Editing a minibinder against a DUF4269 domain-containing protein

The target is a DUF4269 domain-containing protein from Bacteroidota.

Target sequence: MVNESDVASLICAKLASFGAVQVGSFPIAVNVKGSDIDIICTFTNQSSFIGQLETLFAGYHGFYLNTKSIRGENCVVCRFVTESIPVEVFGQTTPIHQQYAWQHLQVEHRLLTLGGVNFRNLVMSFRDRGMKTEQAFAHALHLTGDPYEDLLAMFNEPDHSLKQMIAEI

Starting binder sequence: HREAARRLAEDFRRFFREIEEQIGPDSETGRRKLEELRQLFQALSQGLAAALASFSEEELADPTNFFLLRNQFKQYDAAFRLALRR

Predicted structure:
């Protein structure tokens, strides 16, 4: 029986030449029932990347592939379903560790590490009530702006600042 | 941190050698499986090397960056192990 972790691992391996790494809620164990598998990639040639995605995944149920421009950079979004699990692959020319999804994951992991089990339980209580990952973290910290921007701003904050934010809950 | 990442790469190489030892040279099914595994191993090794190279020494020393990179290595290891079962 294939589970979410096995599915994600197989997809990342198929895209290893594009630096594939899983992001989102699963790597930091804040996933809930129905969470998507989220994978980011980096590419140098968009047409080659799109062609490879089609070769690998076009036969899957719900296969969707589109391009969009984000701040002048061409991005590729690919979605499909396998083993009843929704998957999203997102690619751009930006190196993996500079992509927003990596930065969100980095911040979220830091917050969970600094806040310990009590903070994790608080985040999970909001996840279980239907909040998206970034919304749950922002709500736990009593942040009132856009959750994605608020968390992204923390990427460059030192640990002592994040620890103070957690202590002020 | 870089030493830990290097050890993960060594673990991949050890697993591949163990599989070659298990698959005898006289099996046609085993030879096809070995070639599939060799191609997968090469792709995974290239991906992991590129990921490791994308970090400066300062970035790699960051415990969260190391955690995330280690998860990528673990996923590639899991994928390789799953390929062995087929």
């Amino acid at each position: 029986m294939v589970n979410e972790s096995d599915v994600a691992s197989l997809i990342c391996a198929k895209l290893a030449s594009f630096g594939a790494v899983q992001v989102g809620s699963f790597p930091i164990a804040v996933n809930v029932k129905g969470s998507d598998i989220d994978i980011i990639c980096t590419f140098t040639n968009q047409s080659s990347f799109i062609g490879q995605l089609e070769t690998l995944f076009a036969g899957y149920h719900g296969f969707y592939l589109n391009t969009k421009s984000i701040r002048g950079e061409n991005c590729v979004v690919c979605r499909f379903v396998t083993e009843s699990i929704p998957v999203e692959v997102f690619g751009q020319t930006t190196p993996i560790h500079q992509q927003y999804a990596w930065q969100h994951l980095q911040v979220e992991h830091r917050l969970l590490t600094l806040g310990g089990v009590n903070f994790r339980n608080l985040v999970m209580s909001f996840r279980d009530r239907g909040m998206k990952t970034e919304q749950a973290f922002a709500h736990a910290l009593h942040l009132t702006g856009d959750p994605y921007e608020d968390l992204l701003a923390m990427f460059n904050e030192p640990d002592h600042s994040l620890k103070q934010m957690i202590a002020e809950i | 941190h870089r030493e830990a990442a290097r050890r993960l790469a060594e673990d991949f190489r050890r697993f591949f050698r163990e599989i070659e030892e298990q698959i005898g040279p006289d099996s046609e099914t085993g030879r096809r499986k070995l070639e599939e595994l060799r191609q997968l191993f090469q792709a995974l090794s290239q991906g992991l090397a590129a990921a490791l190279a994308s970090f400066s020494e300062e970035e790699l020393a960051d415990p969260t960056n190391f955690f995330l990179l280690r998860n990528q290595f673990k996923q590639y290891d899991a994928a390789f192990r799953l390929a062995l079962r087929r």

All structures and binding effects described here are inferred by computation, and none has been observed experimentally.

Step 1. What happens when A51Y puts a tyrosine in helix 2 of the binder?

Result: The edit is expected to reduce affinity. A51 has no consistent contact with the target, and with Y51 the complex can no longer be modelled reliably. No lost contact explains this, though a large ring may fit poorly where a methyl group sat. The starting design remains the best design so far.

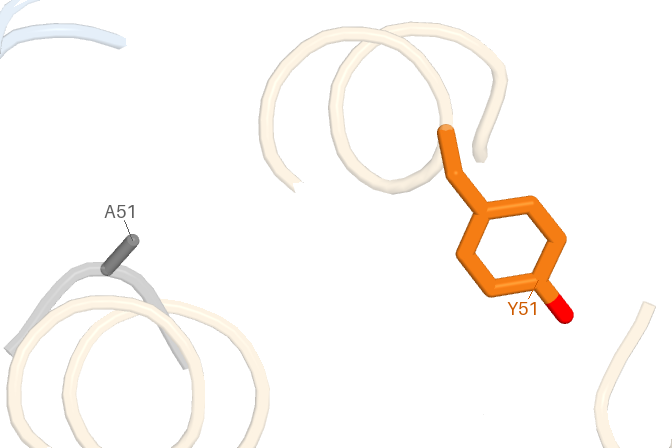
A51Y laid onto the earlier design's pose, with the old side chain gray and the new one orange; target residues, blue in the close-ups, are too distant to be drawn here. These views use one predicted model apiece and draw its polar contacts as dashes; only those that persist from model to model count as bonds in the text.

Step 2. How does the binder fare with Q72M, which replaces an amide in helix 4 with a nonpolar side chain of similar length?

Result: It ranks about the same. Q72 forms a hydrogen bond to the backbone of target A20 and lies against V21, in the same loop. M72 gives up that bond but touches both G19 and V21. Elsewhere, binder T64 loses its hydrogen bond to target H109. Nonpolar contact with the loop may roughly make up for the lost polar interactions. The edit is not kept.

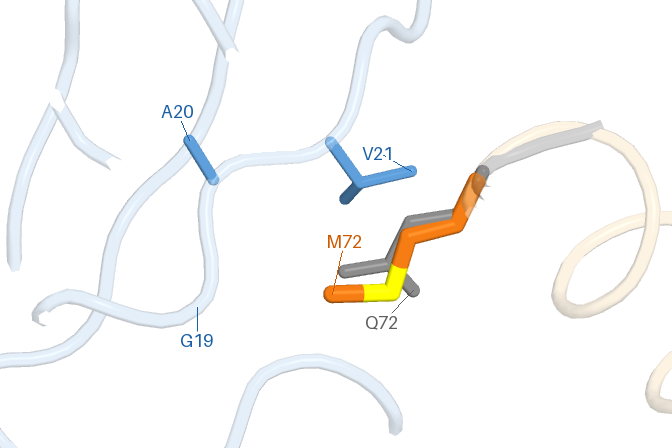
Q72M beside target residues G19, A20 and V21.

Step 3. What follows from combining A43S in helix 2 with Q72N in helix 4?

Result: The pair ranks worse. Before the edits, binder A43 only grazes target A16, while Q72 bonds to the backbone of A20 and touches V21. Afterwards, the binder's placement is too uncertain to assign contacts. Asparagine may be too short to reach a loop that both glutamine and methionine reach, but the added hydroxyl of S43 could also be responsible. Neither edit is kept.

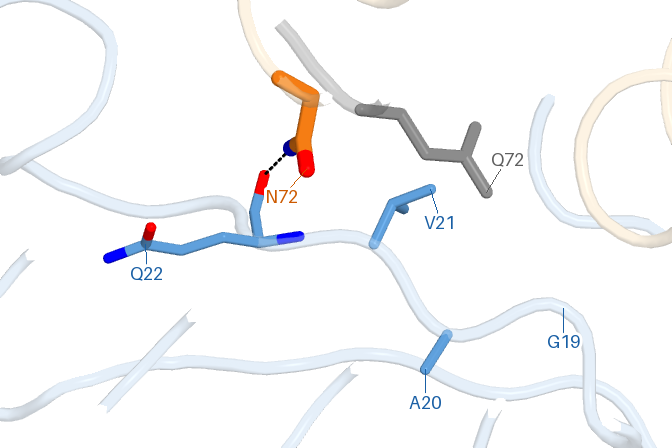
Q72N with target residues G19, A20, V21 and Q22.

Step 4. What is the effect of F67R, which trades an aromatic ring in helix 4 for a positive charge?

Result: Affinity is expected to fall. Binder F67 rests against target H109, whereas the R67 variant yields no dependable model of the complex. A flexible, charged side chain may be a poor substitute for a flat ring against the histidine, particularly with target R110 nearby. F67 stays.

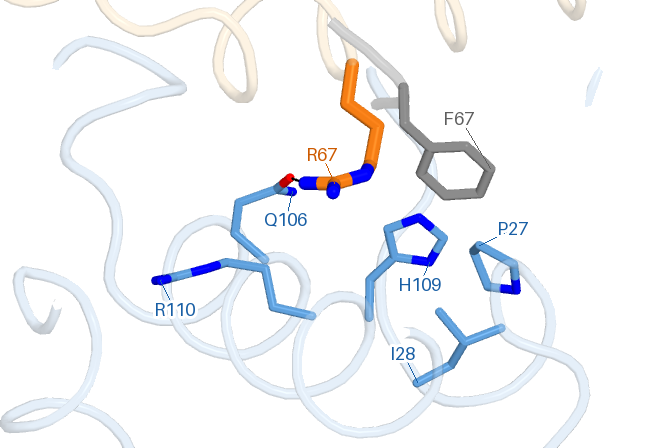
F67R among target residues P27, I28, Q106, H109 and R110.

Step 5. How does A78R, a much longer side chain in helix 4, change the ranking?

Result: The design ranks far better. Binder A78 only brushes target S9. R78 extends along S5, D6 and S9, making a hydrogen bond to S5 and a salt bridge with D6. Binder Q72 also gains a hydrogen bond to the backbone of target G19. The likely explanation is that arginine reaches a polar, acidic patch that alanine leaves unused, and meets it with the complementary charge. A78R is carried forward in the best design so far.

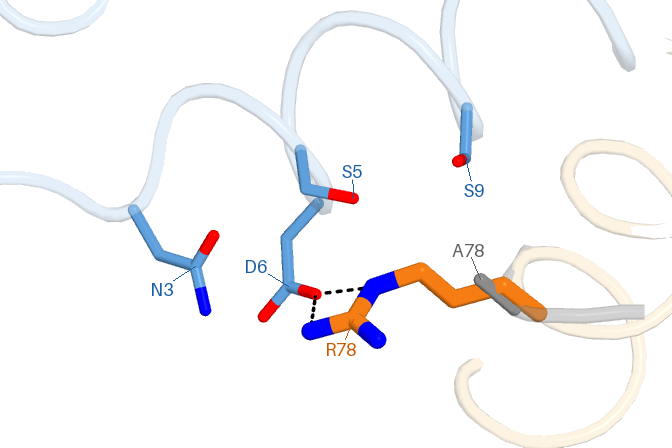
A78R with target residues N3, S5, D6 and S9.

Step 6. What does S54E do, placing an acidic side chain in helix 2?

Result: This edit is expected to reduce affinity. Binder S54 uses its backbone to form a hydrogen bond with target H97. E54 engages more of that region, touching P95, I96 and H97 and bonding to the backbone of I96 and H97 as well as to the H97 side chain. However, binder N65 loses its hydrogen bond to target W102, and binder Q72 loses its bond to the G19 backbone. The glutamate may win its local contacts by shifting the binder at the expense of helix 4, so extra contacts at one position need not improve the whole. S54 is retained.

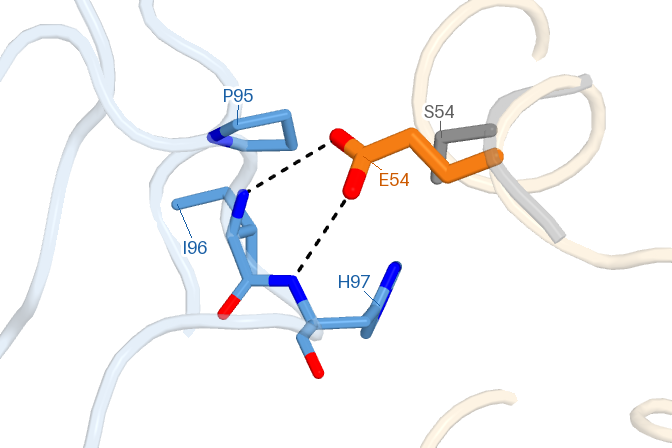
S54E next to target residues P95, I96 and H97.

Step 7. What comes of F55P, in the loop after the binder's helix 2?

Result: The variant ranks far worse. Binder F55 nestles against target H97 and W102, and with P55 no trustworthy bound arrangement emerges. Proline removes the aromatic ring, but it also restricts the backbone and lacks an amide hydrogen. Either the lost contact or a distorted loop could account for the outcome. The edit is dropped.

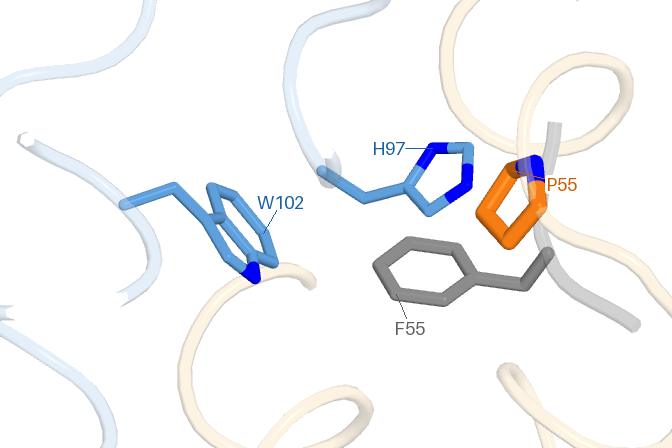
F55P with target residues H97 and W102.

Step 8. How does the design respond to Q75V, a short, branched side chain in helix 4?

Result: A large reduction in affinity is expected. Binder Q75 lies against target S9 and forms a hydrogen bond to Q22. With V75, the prediction does not settle on a convincing complex. Valine has neither the reach nor the polar tip to reproduce that bond, and it is less favorable in a helix. Q75 stays.

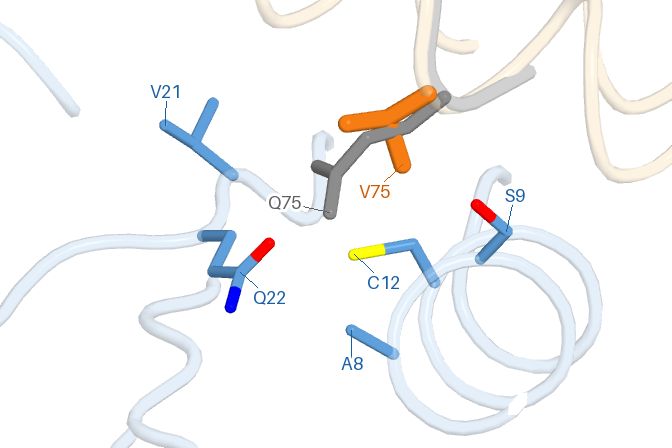
Q75V among target residues A8, S9, C12, V21 and Q22.

Step 9. What about Q75R, which makes the same position long and positively charged?

Result: This design ranks far worse. It replaces the glutamine that touches target S9 and bonds to Q22, and its own contacts cannot be assigned with confidence. Arginine has ample reach and can donate hydrogen bonds, so those properties alone appear insufficient. Its bulk or charge may not suit the site, even though the same side chain helps at binder position 78. The edit is set aside.

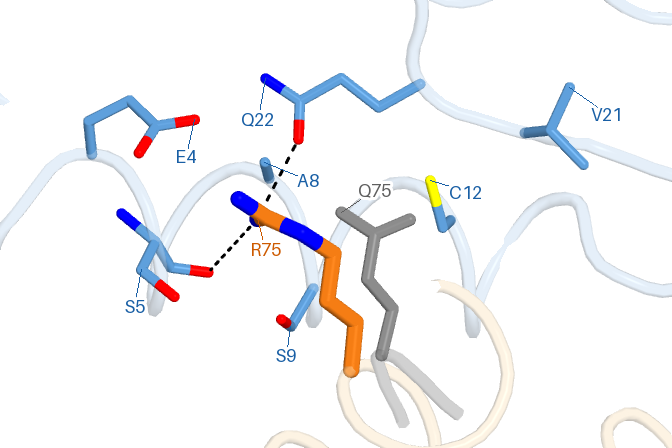
Q75R with nearby target residues, including S9, C12, V21 and Q22.

Step 10. What happens when G47A in helix 2 is paired with T64D in helix 4?

Result: Together they are expected to enhance affinity. Binder G47 hardly reaches target A16, while the methyl group of A47 sits against it, and alanine generally stabilizes a helix better than glycine. Binder T64 touches target Q106, H109 and R110 and forms a hydrogen bond to H109. D64 keeps that bond and the contacts with Q106 and R110, though it no longer lies closely against H109. Its negative charge may suit the neighborhood of R110, but no salt bridge is modelled. Neither edit is tested alone, so the credit cannot be divided. Both join A78R in the best design so far.

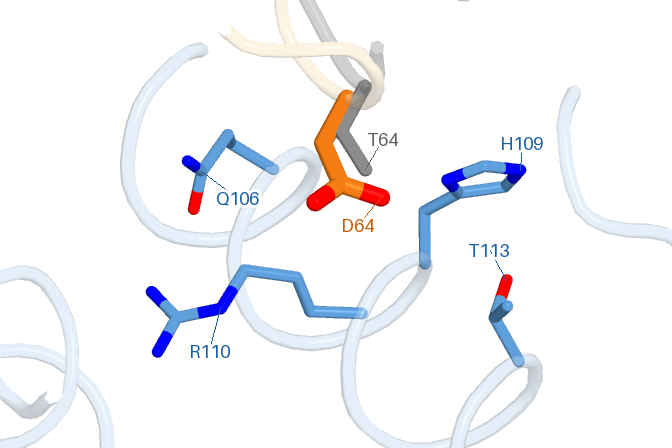
T64D with target residues Q106, H109, R110 and T113.

Step 11. What is the effect of F67A, which cuts a helix 4 side chain down to a methyl group?

Result: Affinity is expected to drop sharply. The ring of binder F67 that meets target H109 is gone, and the A67 variant has no reliable placement on the target. Since both a long, charged replacement and a small, neutral one rank worse, the broad nonpolar surface of phenylalanine is probably what matters. F67 is retained.

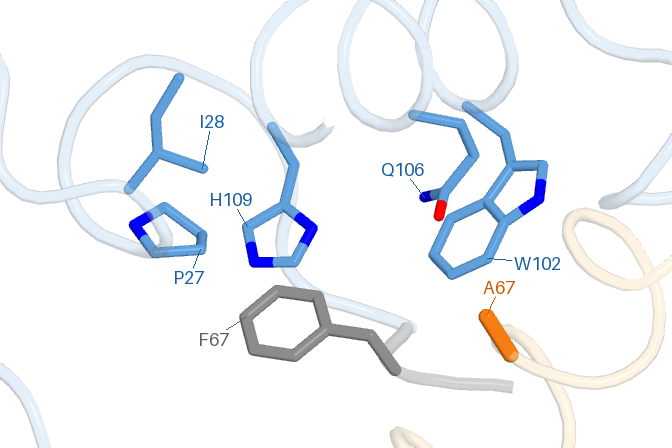
F67A among target residues P27, I28, W102, Q106 and H109.

Step 12. How does Q75E fare, keeping the shape of the helix 4 glutamine while turning its amide into a carboxylate?

Result: It ranks far worse. In the best design so far, binder Q75 touches target S9 and forms hydrogen bonds to both the backbone and the side chain of Q22. The modelled complex with E75 is too uncertain to interpret. Glutamate adds a charge and, when ionized, cannot donate a hydrogen bond. Taken with valine and arginine, this suggests that the site needs a neutral amide of glutamine's length, able to both donate and accept. Q75 stays.

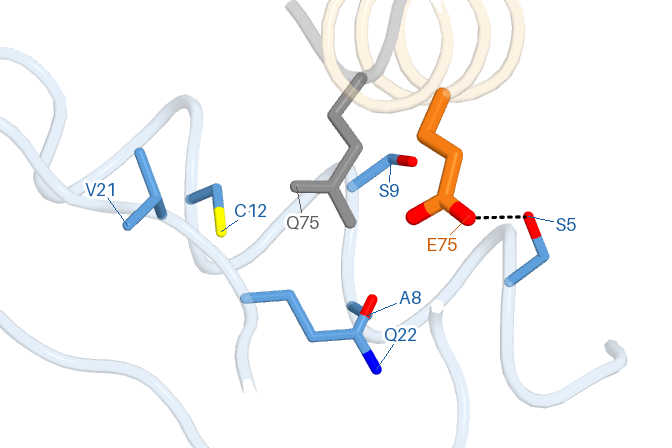
Q75E with nearby target residues, including S9, C12, V21 and Q22.

Step 13. What follows from two charge-preserving edits, D62E in the loop before helix 4 and R86K at the binder's C-terminus?

Result: The combination is expected to reduce affinity. Binder D62 forms a hydrogen bond to target Q106, which the longer E62 only skims. Binder R86 makes glancing contact with target L10, and K86 has no lasting contact at all. The backbone hydrogen bond from binder S54 to target H97 also disappears. The lost Q106 bond is a plausible cause, but the edits cannot be judged separately. Both are dropped.

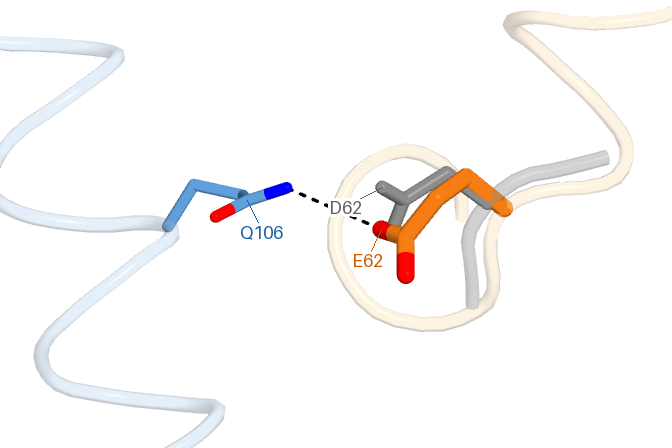
D62E beside target residue Q106.

Step 14. How does R78Y compare, exchanging the helix 4 arginine for a polar aromatic residue?

Result: Tyrosine ranks worse. Binder R78 touches target S5 and S9, with a hydrogen bond to S5 and a salt bridge to D6. Y78 covers S5, D6 and S9 and forms a hydrogen bond to D6, but loses the S5 bond and the charge pairing. Binder S54 also loses its backbone bond to target H97, and binder A79 its contact with target L10. Covering this patch therefore seems less valuable than complementing its charge. R78 is retained.

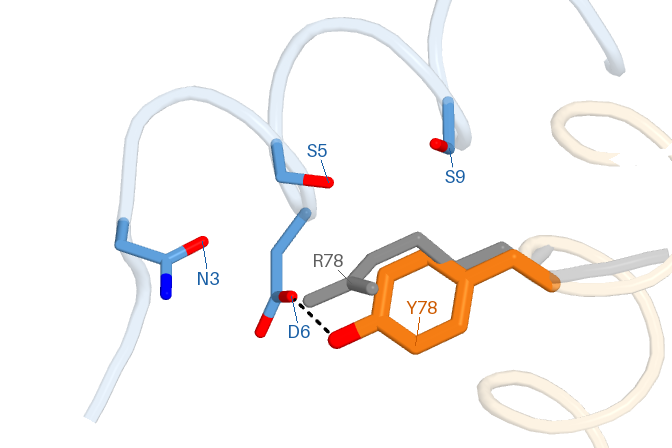
R78Y with target residues N3, S5, D6 and S9.

Step 15. What does F80L do, substituting a smaller hydrophobic side chain in helix 4?

Result: The edit is expected to enhance affinity. Neither F80 nor L80 contacts the target consistently, and the neighboring binder residue A79 loses its contact with target L10. The contacts do not explain the gain, although leucine might fit better within the binder itself. F80L is kept.

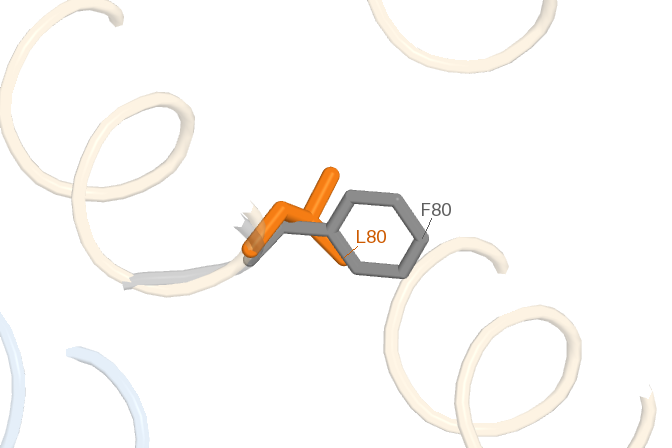
F80L, with no target residue close enough to be drawn.

The best design overall carries G47A, T64D, A78R and F80L. It ranks far better than the starting design, and its interface is predicted with confidence.

Final binder sequence: HREAARRLAEDFRRFFREIEEQIGPDSETGRRKLEELRQLFQALSQALAAALASFSEEELADPDNFFLLRNQFKQYDRALRLALRR

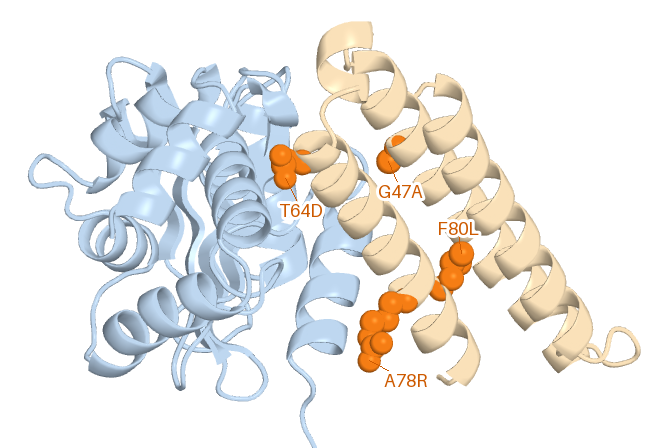
The whole final complex, with the target pale blue, the binder pale orange and the side chains that differ from the start shown as orange spheres.

The predictions favor a binder whose helix 4 carries most of the interface. At one end, they favor a long, positive side chain at binder position 78, paired with target D6 and bonded to S5. Next to it, position 75 calls for glutamine to bond with target Q22. Position 72 accepts glutamine or methionine against the target's G19 to V21 loop, while binder Y76 touches target C12 and A16 and bonds to the A20 backbone.

Toward the other end, the predictions favor phenylalanine at binder position 67, against target H109 and I28, and at loop position 55, against target H97 and W102. Polar contacts surround these rings: binder E59 bonds to target H97, D62 to Q106, D64 to H109 and N65 to W102. Binder L44, A47, L68 and L82 add nonpolar contact. Of these supporting residues, A47 and D64 are favored only as a pair, and E59, N65, L44, L68 and L82, like Y76, are untested by any edit. Away from the interface, leucine is preferred to phenylalanine at position 80.

The predictions argue most strongly against valine or a charged residue at binder position 75, alanine at 67 and proline at 55. They also disfavor arginine at 67, tyrosine at 51 or in place of R78, and glutamate at 54, whose new contacts come with lost hydrogen bonds along helix 4.